The site on 8-oxo-dGTP diphosphatase from Pseudomonadota posed a problem of mixed chemistry. Leucines on its strands lay among aspartates and arginines, and the adjoining loops carried further charges. A binder had to cover nonpolar surface while accommodating groups that are costly to take out of water.

Target sequence: MAVPETSLLVAVGVIQDSAGRVLVALRSERQHQGGLWEFPGGKVEKGETVREALCRELYEELGIKVEAAVPFKLLDYRYVDRRVLLDVWRVTRFTGEPTARESQPLEWRAVTDLNPDEFPAANRPIISALRSEELLDGQEGETVGLASGRDLTDTE

Starting 88-residue helical minibinder: MKLKYILIEELIEEVEKRKGENPYGYRALMILLAIFLIEAQDAPDDKVLQAAEVIRQNIDNIFKSKNHEEAERRAQAALDQIRAILAQ

In silico complex, binder last:
């Protein structure tokens, strides 16, 4: 119907460790949807690319320097008064140890331990995409001892 | 209604009709349209029209991209032109 303002373009980072666990952060109870977990990220500001916003937000929130990232999933949510695009990137290389620089609890979680009910509805397709990759990698990686299959970039 | 919202909806519809053609081009164009809306917020209507035409002229080229890197490069080239127009 009416085209809402595209009021938000959000860069979201999927950050995995060597064990394939994904880094998630607990939202502050003083923020919208507080008490739920989320993937790190933030709004793209005027004059930034999505990659620049991702790098800035992850440094501010976690103290990590993103060295490489690839697109993972684009999520498009249409609300009555706005449209929100979440541009989800897989961070494939970073330096530094993630630290709760905004005092938010952080956890490394196995993909199988990501409970969708603990995340905002808008983030749940990210979990679905990660689970789909794990199933495909499991099928392809049945032969034990293959070299690393950590590069999970083949989803769309 | 503001001109930019009308133009954005028209362009989104064109891009959506072609979503199945190429996932790399689709993503790059949707992001380009979102950035255009952000950057054109206070721009004069004549600059908004010129910038929207840059996007329209690049839809086919971006949909021919073979991977995300090529699509991003092509969309960035269009964005550079848009920023130059909006800065006039």

All structures and binding changes came from a model's prediction and assessment of each variant's interface, not from measurement. Each round mutated the parent sequence, meaning the best design up to that point, and mutations were carried forward only where stated.

## Round 1

R27K+A34I+E39D altered helix 2. Binder R27 had paired with target D87 and rested on P71 and L74, A34 had touched target L9, and E39 had met target K46 and the G47 backbone. The combination was expected to reduce affinity sharply. No reliable pose emerged, so shortened charged side chains could not be distinguished from crowding at position 34 as the cause.

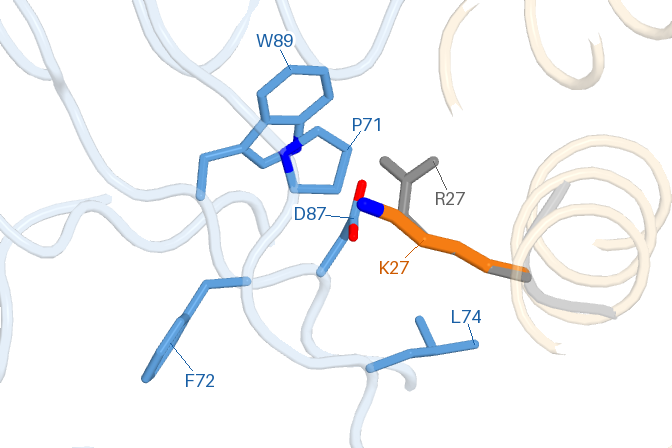
R27K overlaid on the parent pose near target L74 and D87, with the old side chain gray, the new one orange and target residues blue. Only one of the repeated predictions is pictured each time, with dashes for its possible hydrogen bonds; the text goes by what most predictions agree on, which may be fewer bonds.

## Round 2

M30Q replaced a helix 2 methionine that grazed target L74, D76, R83 and L85. This single mutation was expected to reduce affinity. The binder could not be placed with confidence, but a polar amide plausibly suited the two leucines less well than methionine did.

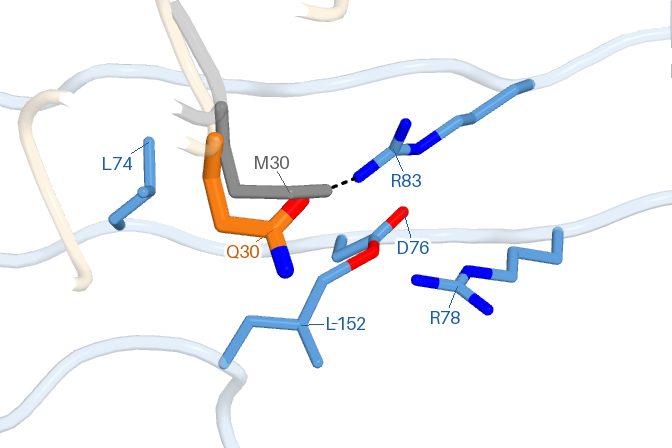
M30Q beside target L74, D76 and R83.

## Round 3

I35Q changed a helix 2 isoleucine that lay against target L9. It was expected to enhance affinity greatly and entered the parent sequence. Glutamine kept the L9 contact, and its amide may have better suited the border between that leucine and the polar target loop around E48 and T49.

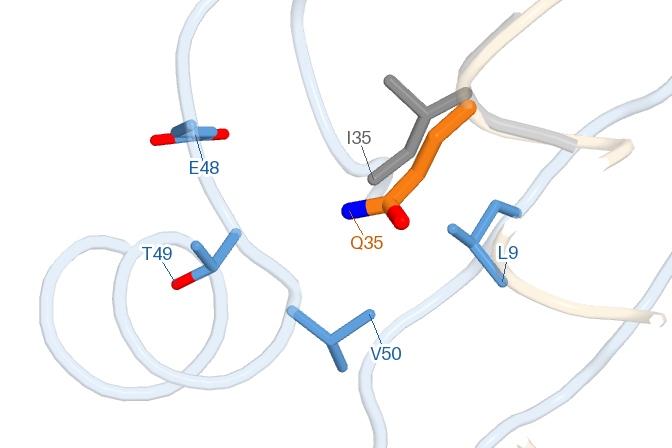
I35Q with target L9, E48, T49 and V50.

## Round 4

Y5L+I31V+H68W spanned helices 1, 2 and 4. Binder Y5 had hydrogen-bonded to the backbone of target E5, I31 had contacted target L74 and D87, and H68 had met target P71. A large reduction in affinity was expected. Without a dependable pose, the loss could not be assigned to any one mutation.

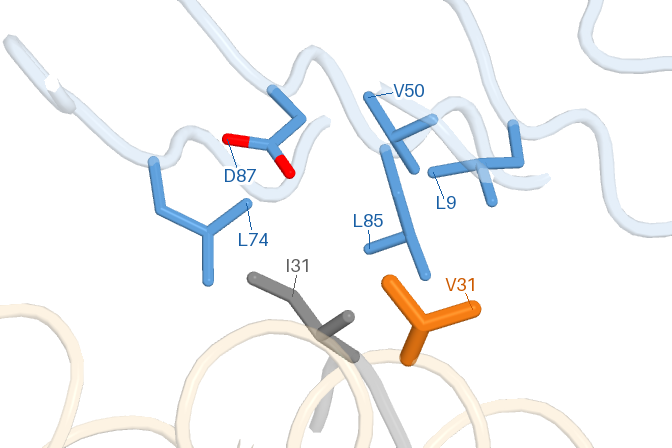
I31V among target L9, L74 and D87.

## Round 5

Y5R+M30I replaced the tyrosine bonded to target E5 and the methionine near target L74 and L85. The pair was expected to reduce affinity substantially. The binding geometry was uncertain, although loss of the aromatic ring or a stiffer, branched residue at position 30 could have contributed.

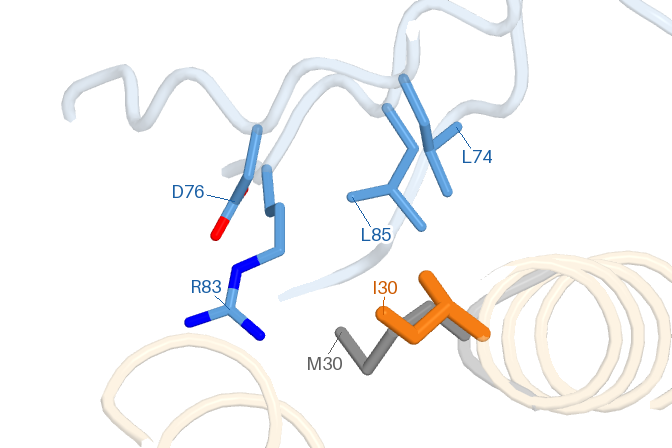
M30I near target L74, D76 and L85.

## Round 6

In I12V+I31F+E72N, binder I12 on helix 1 had leaned on target R83, I31 had touched target L74 and D87, and E72 on helix 4 had skimmed target R51, P71 and W89. Expected affinity fell steeply. No convincing complex was modelled; crowding by phenylalanine against the target strands was one possible explanation.

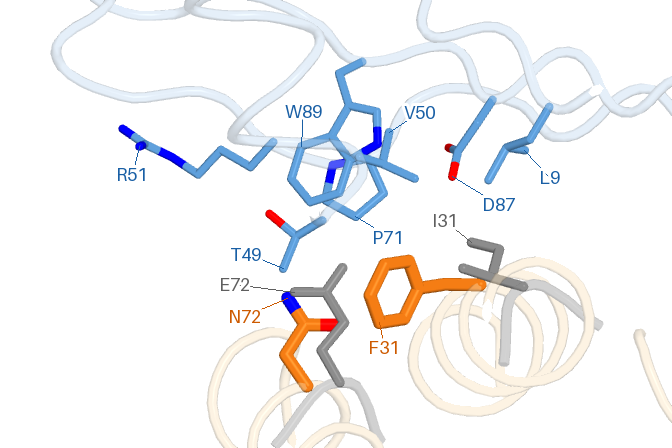
I31F and E72N with target L9, R51, D87 and W89.

## Round 7

R27G+N58F+A71S removed the arginine bridging to target D87 and changed two residues, on helices 3 and 4, that lacked steady target contacts. The set was expected to reduce affinity. Glycine only brushed target L74, and the other two positions stayed out of contact. Binder I31 lost target D87 and L37 lost target S7, although I38 gained target V44. Losing the arginine's salt bridge and packing was the likeliest cause.

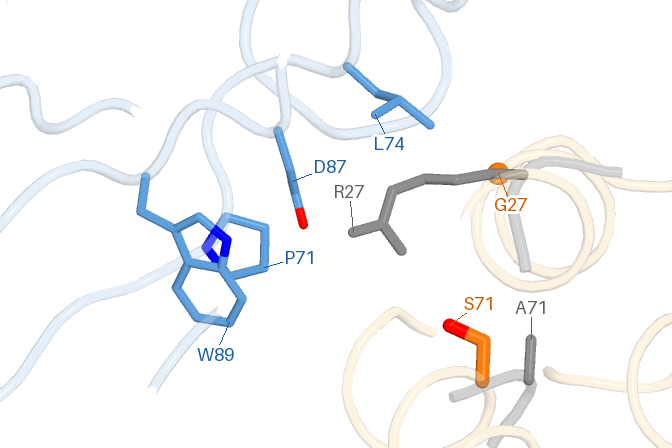
R27G and A71S near target P71, L74, D87 and W89.

## Round 8

Y5V+I12V+E39R changed residues that had contacted target E5, R83 and the G47 backbone, respectively. Together they were expected to reduce affinity markedly. Binder V5 touched target V3 but lacked the hydrogen bond to E5, V12 scarcely reached target R83, and R39 bonded to the backbone of target E48. The smaller helix 1 residues probably covered the site less well, though the charge reversal may also have mattered.

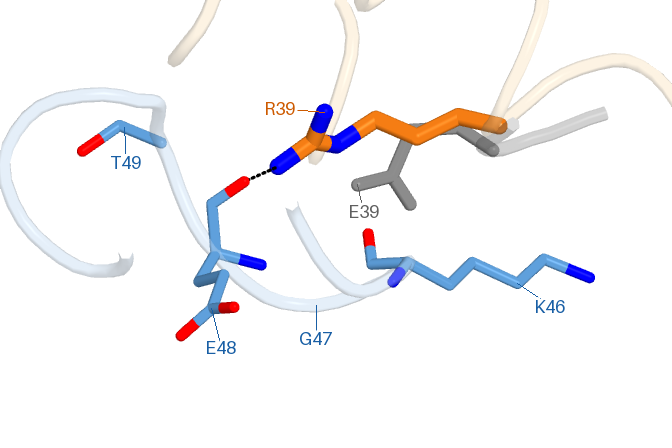
E39R beside target K46, G47, E48 and T49.

## Round 9

Y24G+I38V shortened two helix 2 residues, a tyrosine in marginal contact with target E156 and an isoleucine resting on target K46. Affinity was expected to drop considerably. The pose was unresolved, but glycine could have destabilized the helix, and valine might have fallen short of the target loop.

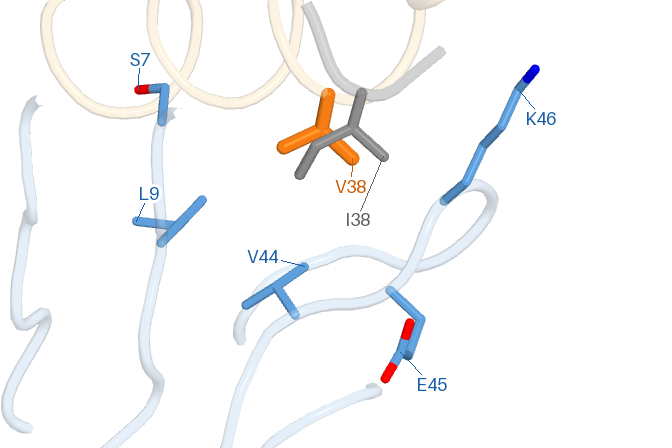
I38V with target L9, V44 and K46.

## Round 10

Y24R+R27V+Q35E redistributed charge along helix 2, where Y24 had grazed target E156, R27 had paired with target D87, and Q35 had touched target L9. The variant was expected to reduce affinity severely and gave no trustworthy pose. Valine could not form the salt bridge, and a carboxylate near target L9 and E48 may have been less welcome than a neutral amide.

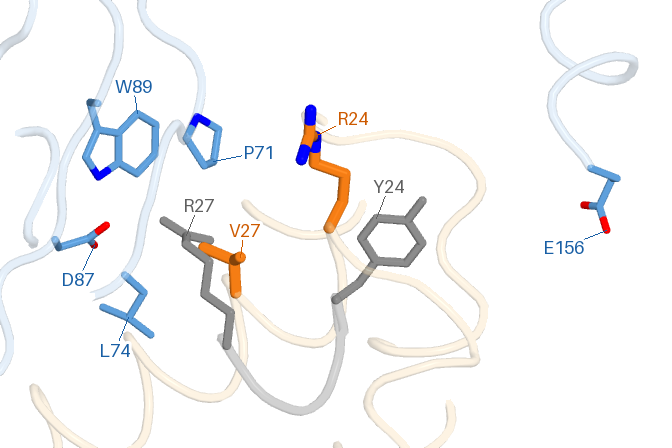
R27V and Y24R with target L74, D87 and E156.

## Round 11

E9W+M30Y+R83K involved three helices. Binder E9 had paired with target R78 while lying near the like-charged E5, M30 had bordered target L74 and L85, and the binder's own R83 had touched target G47. The expected result was much lower affinity. The model settled on no clear arrangement, perhaps because the two aromatic rings were hard to accommodate or because a salt bridge was removed.

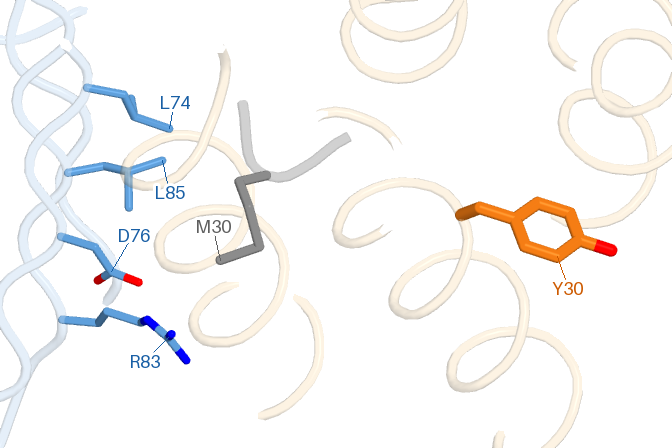
M30Y overlaid on the parent pose near target L74, D76, R83 and L85.

## Round 12

In I12Y+L33I+Q76M, binder I12 had rested on target R83, L33 on helix 2 had no steady partner, and Q76 on helix 4 had lightly touched target T49. The mutations were expected to enhance affinity strongly, and all three joined the parent sequence. Y12 kept the contact with target R83 and added a hydrogen bond to target S7, while I33 and M76 gained no contacts. Elsewhere, binder I38 reached target V44, and E9 no longer sat close to target E5. Tyrosine, with a ring to lie against arginine and a hydroxyl to bond, offered the most direct explanation, but it was not tested alone.

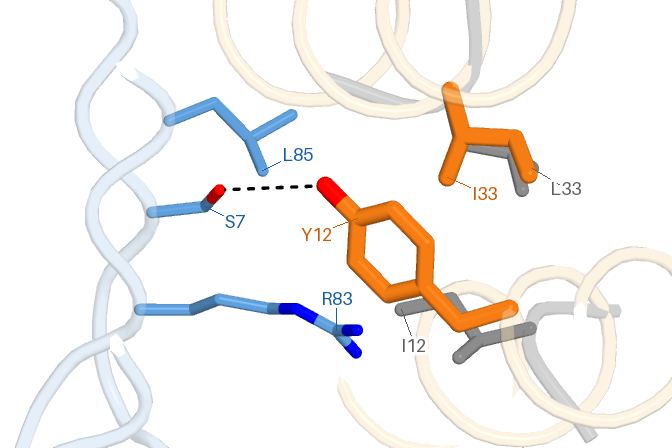
I12Y and L33I with target S7, R83 and L85.

## Round 13

E16D+M30R+I38P altered helices 1 and 2. Binder E16 had bridged to target R78 and R83 near the like-charged D76, M30 had covered target L74 and L85, and I38 had met target L9, V44 and K46. A major loss of affinity was expected. No pose was credible; a shorter acid, a charge against leucines and a helix-disrupting proline were each plausible causes.

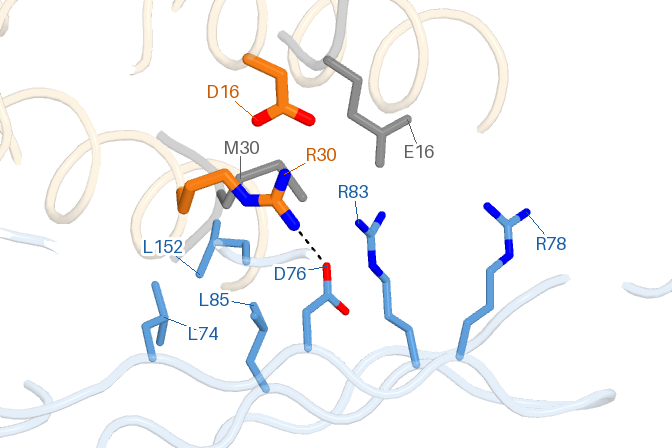
M30R and E16D among target L74, D76, R78, R83 and L85.

## Round 14

Y5N replaced the helix 1 tyrosine, which in this parent lay against target T6. Affinity was expected to stay about the same, and the parent sequence was retained. Asparagine made no steady contact, suggesting that the ring's packing contributed little in this background.

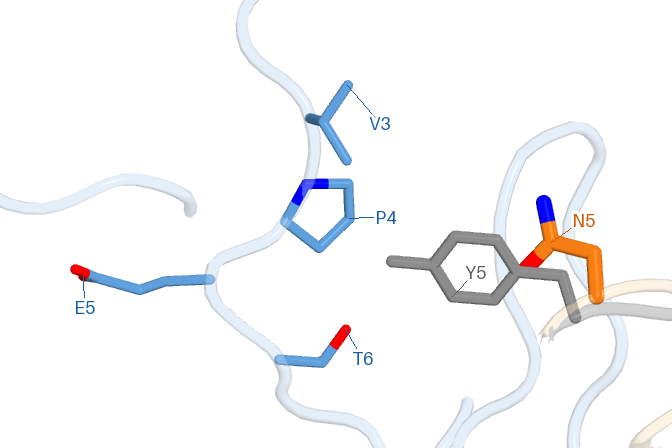
Y5N beside target V3, P4, E5 and T6.

## Round 15

I31M+A34R+E72K changed an isoleucine on target L9, L74 and D87, an alanine on target L9, and a glutamate now paired with target R51. The trio was expected to reduce affinity greatly. Although the binder's placement was uncertain, arginine probably fitted poorly against the leucine, and lysine could have repelled target R51.

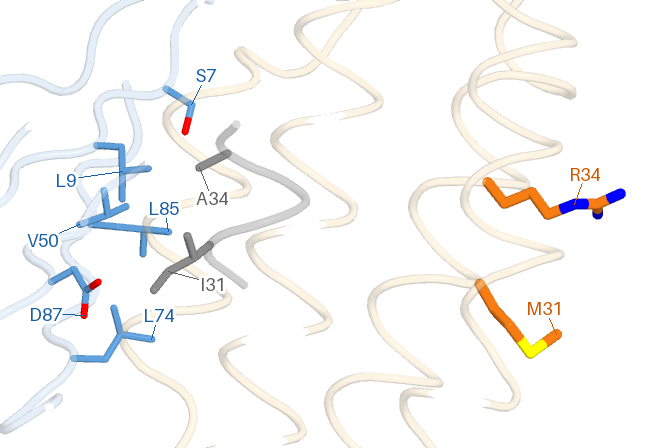
I31M and A34R overlaid on the parent pose near target L9, L74 and D87.

## Round 16

I8A+I31V trimmed two isoleucines, one on helix 1 without steady target contact and one touching target L9, L74 and D87. The pair was expected to enhance affinity and was carried forward. A8 remained out of contact, and V31 kept only target D87. Binder M1 gained target V3, E9 bridged to target R83, and R27 reached target W89, while Y12 lost its bond to target S7 and Q35 its packing on target L9. The smaller residues may have let the helices settle differently. I31V had also appeared in the unfavorable round 4, so its value could not be separated from its background.

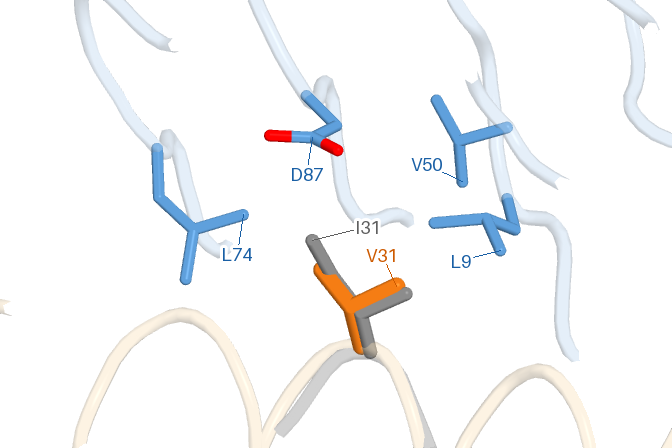
I31V with target L9, V50, L74 and D87.

## Round 17

In Q35F+E39R+M76L, binder Q35 had loosely bordered target L9 and E48 through V50, E39 had bonded to the backbone of target G47, and M76 had rested on target T49. Expected affinity declined sharply, with no reliable structure to explain it. E39R had now featured in two large losses, though never alone.

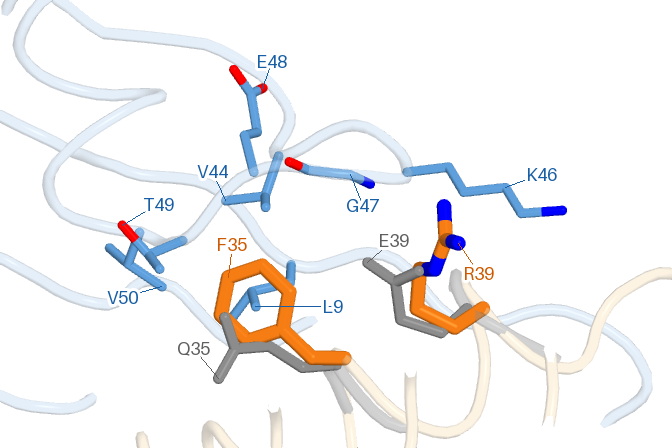
Q35F and E39R overlaid on the parent pose near target L9, G47, E48 and T49.

## Round 18

E16Y+A34L+I38L replaced the glutamate paired with target R83, the alanine on target L9, and the isoleucine spanning target L9, V44, E45 and K46. These mutations were expected to reduce affinity by a wide margin. Y16 had no steady partner, L38 kept only target V44, and binder Y5 and E72 lost target T6 and R51, respectively. L34 added target L85 and V31 regained target L9, but this packing apparently did not offset the lost salt bridges and loop contacts.

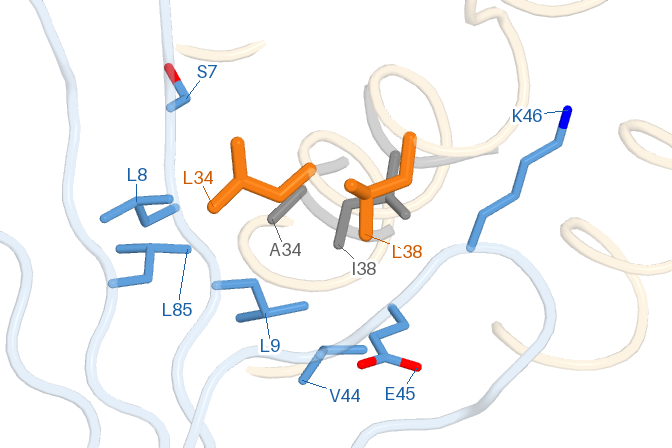
I38L and A34L with target L9, V44, K46 and L85.

## Final design and site preferences

The best design came from round 16 and carried I8A+I12Y+I31V+L33I+I35Q+Q76M. Together these mutations were expected to enhance affinity greatly over the start, and the interface was predicted with confidence.

Final sequence: MKLKYILAEELYEEVEKRKGENPYGYRALMVLIAQFLIEAQDAPDDKVLQAAEVIRQNIDNIFKSKNHEEAERRAMAALDQIRAILAQ

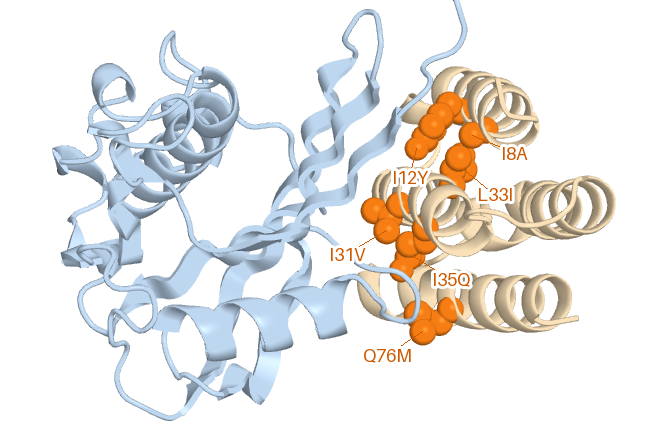
The final complex, with the target pale blue, the binder pale orange and side chains differing from the start as orange spheres.

The predictions favored modestly sized nonpolar residues along helix 2: M30 on target L74 and L85, valine at 31, alanine at 34 against target L9, and I38 across target L9 and the V44 to K46 loop. Single mutations supported glutamine over isoleucine at position 35, but methionine over glutamine at 30.

Around this center, the favored design matched the target's charges, with binder R27 facing target D87, E9 facing target R78 and R83, E16 facing target R83, and E72 facing target R51. It also placed tyrosine at 12 against target R83, glutamate at 39 by the target G47 backbone, and methionine at 76 on target T49. Position 5 tolerated asparagine.

The predictions disfavored variants that removed or reversed those charges, put bulky or charged residues at 30 or 34, placed phenylalanine or methionine at 31, replaced I38, or introduced glycine or proline into helix 2. These cautions came from combined mutations, so each was less certain than the overall preference for compact nonpolar packing bordered by complementary polar groups.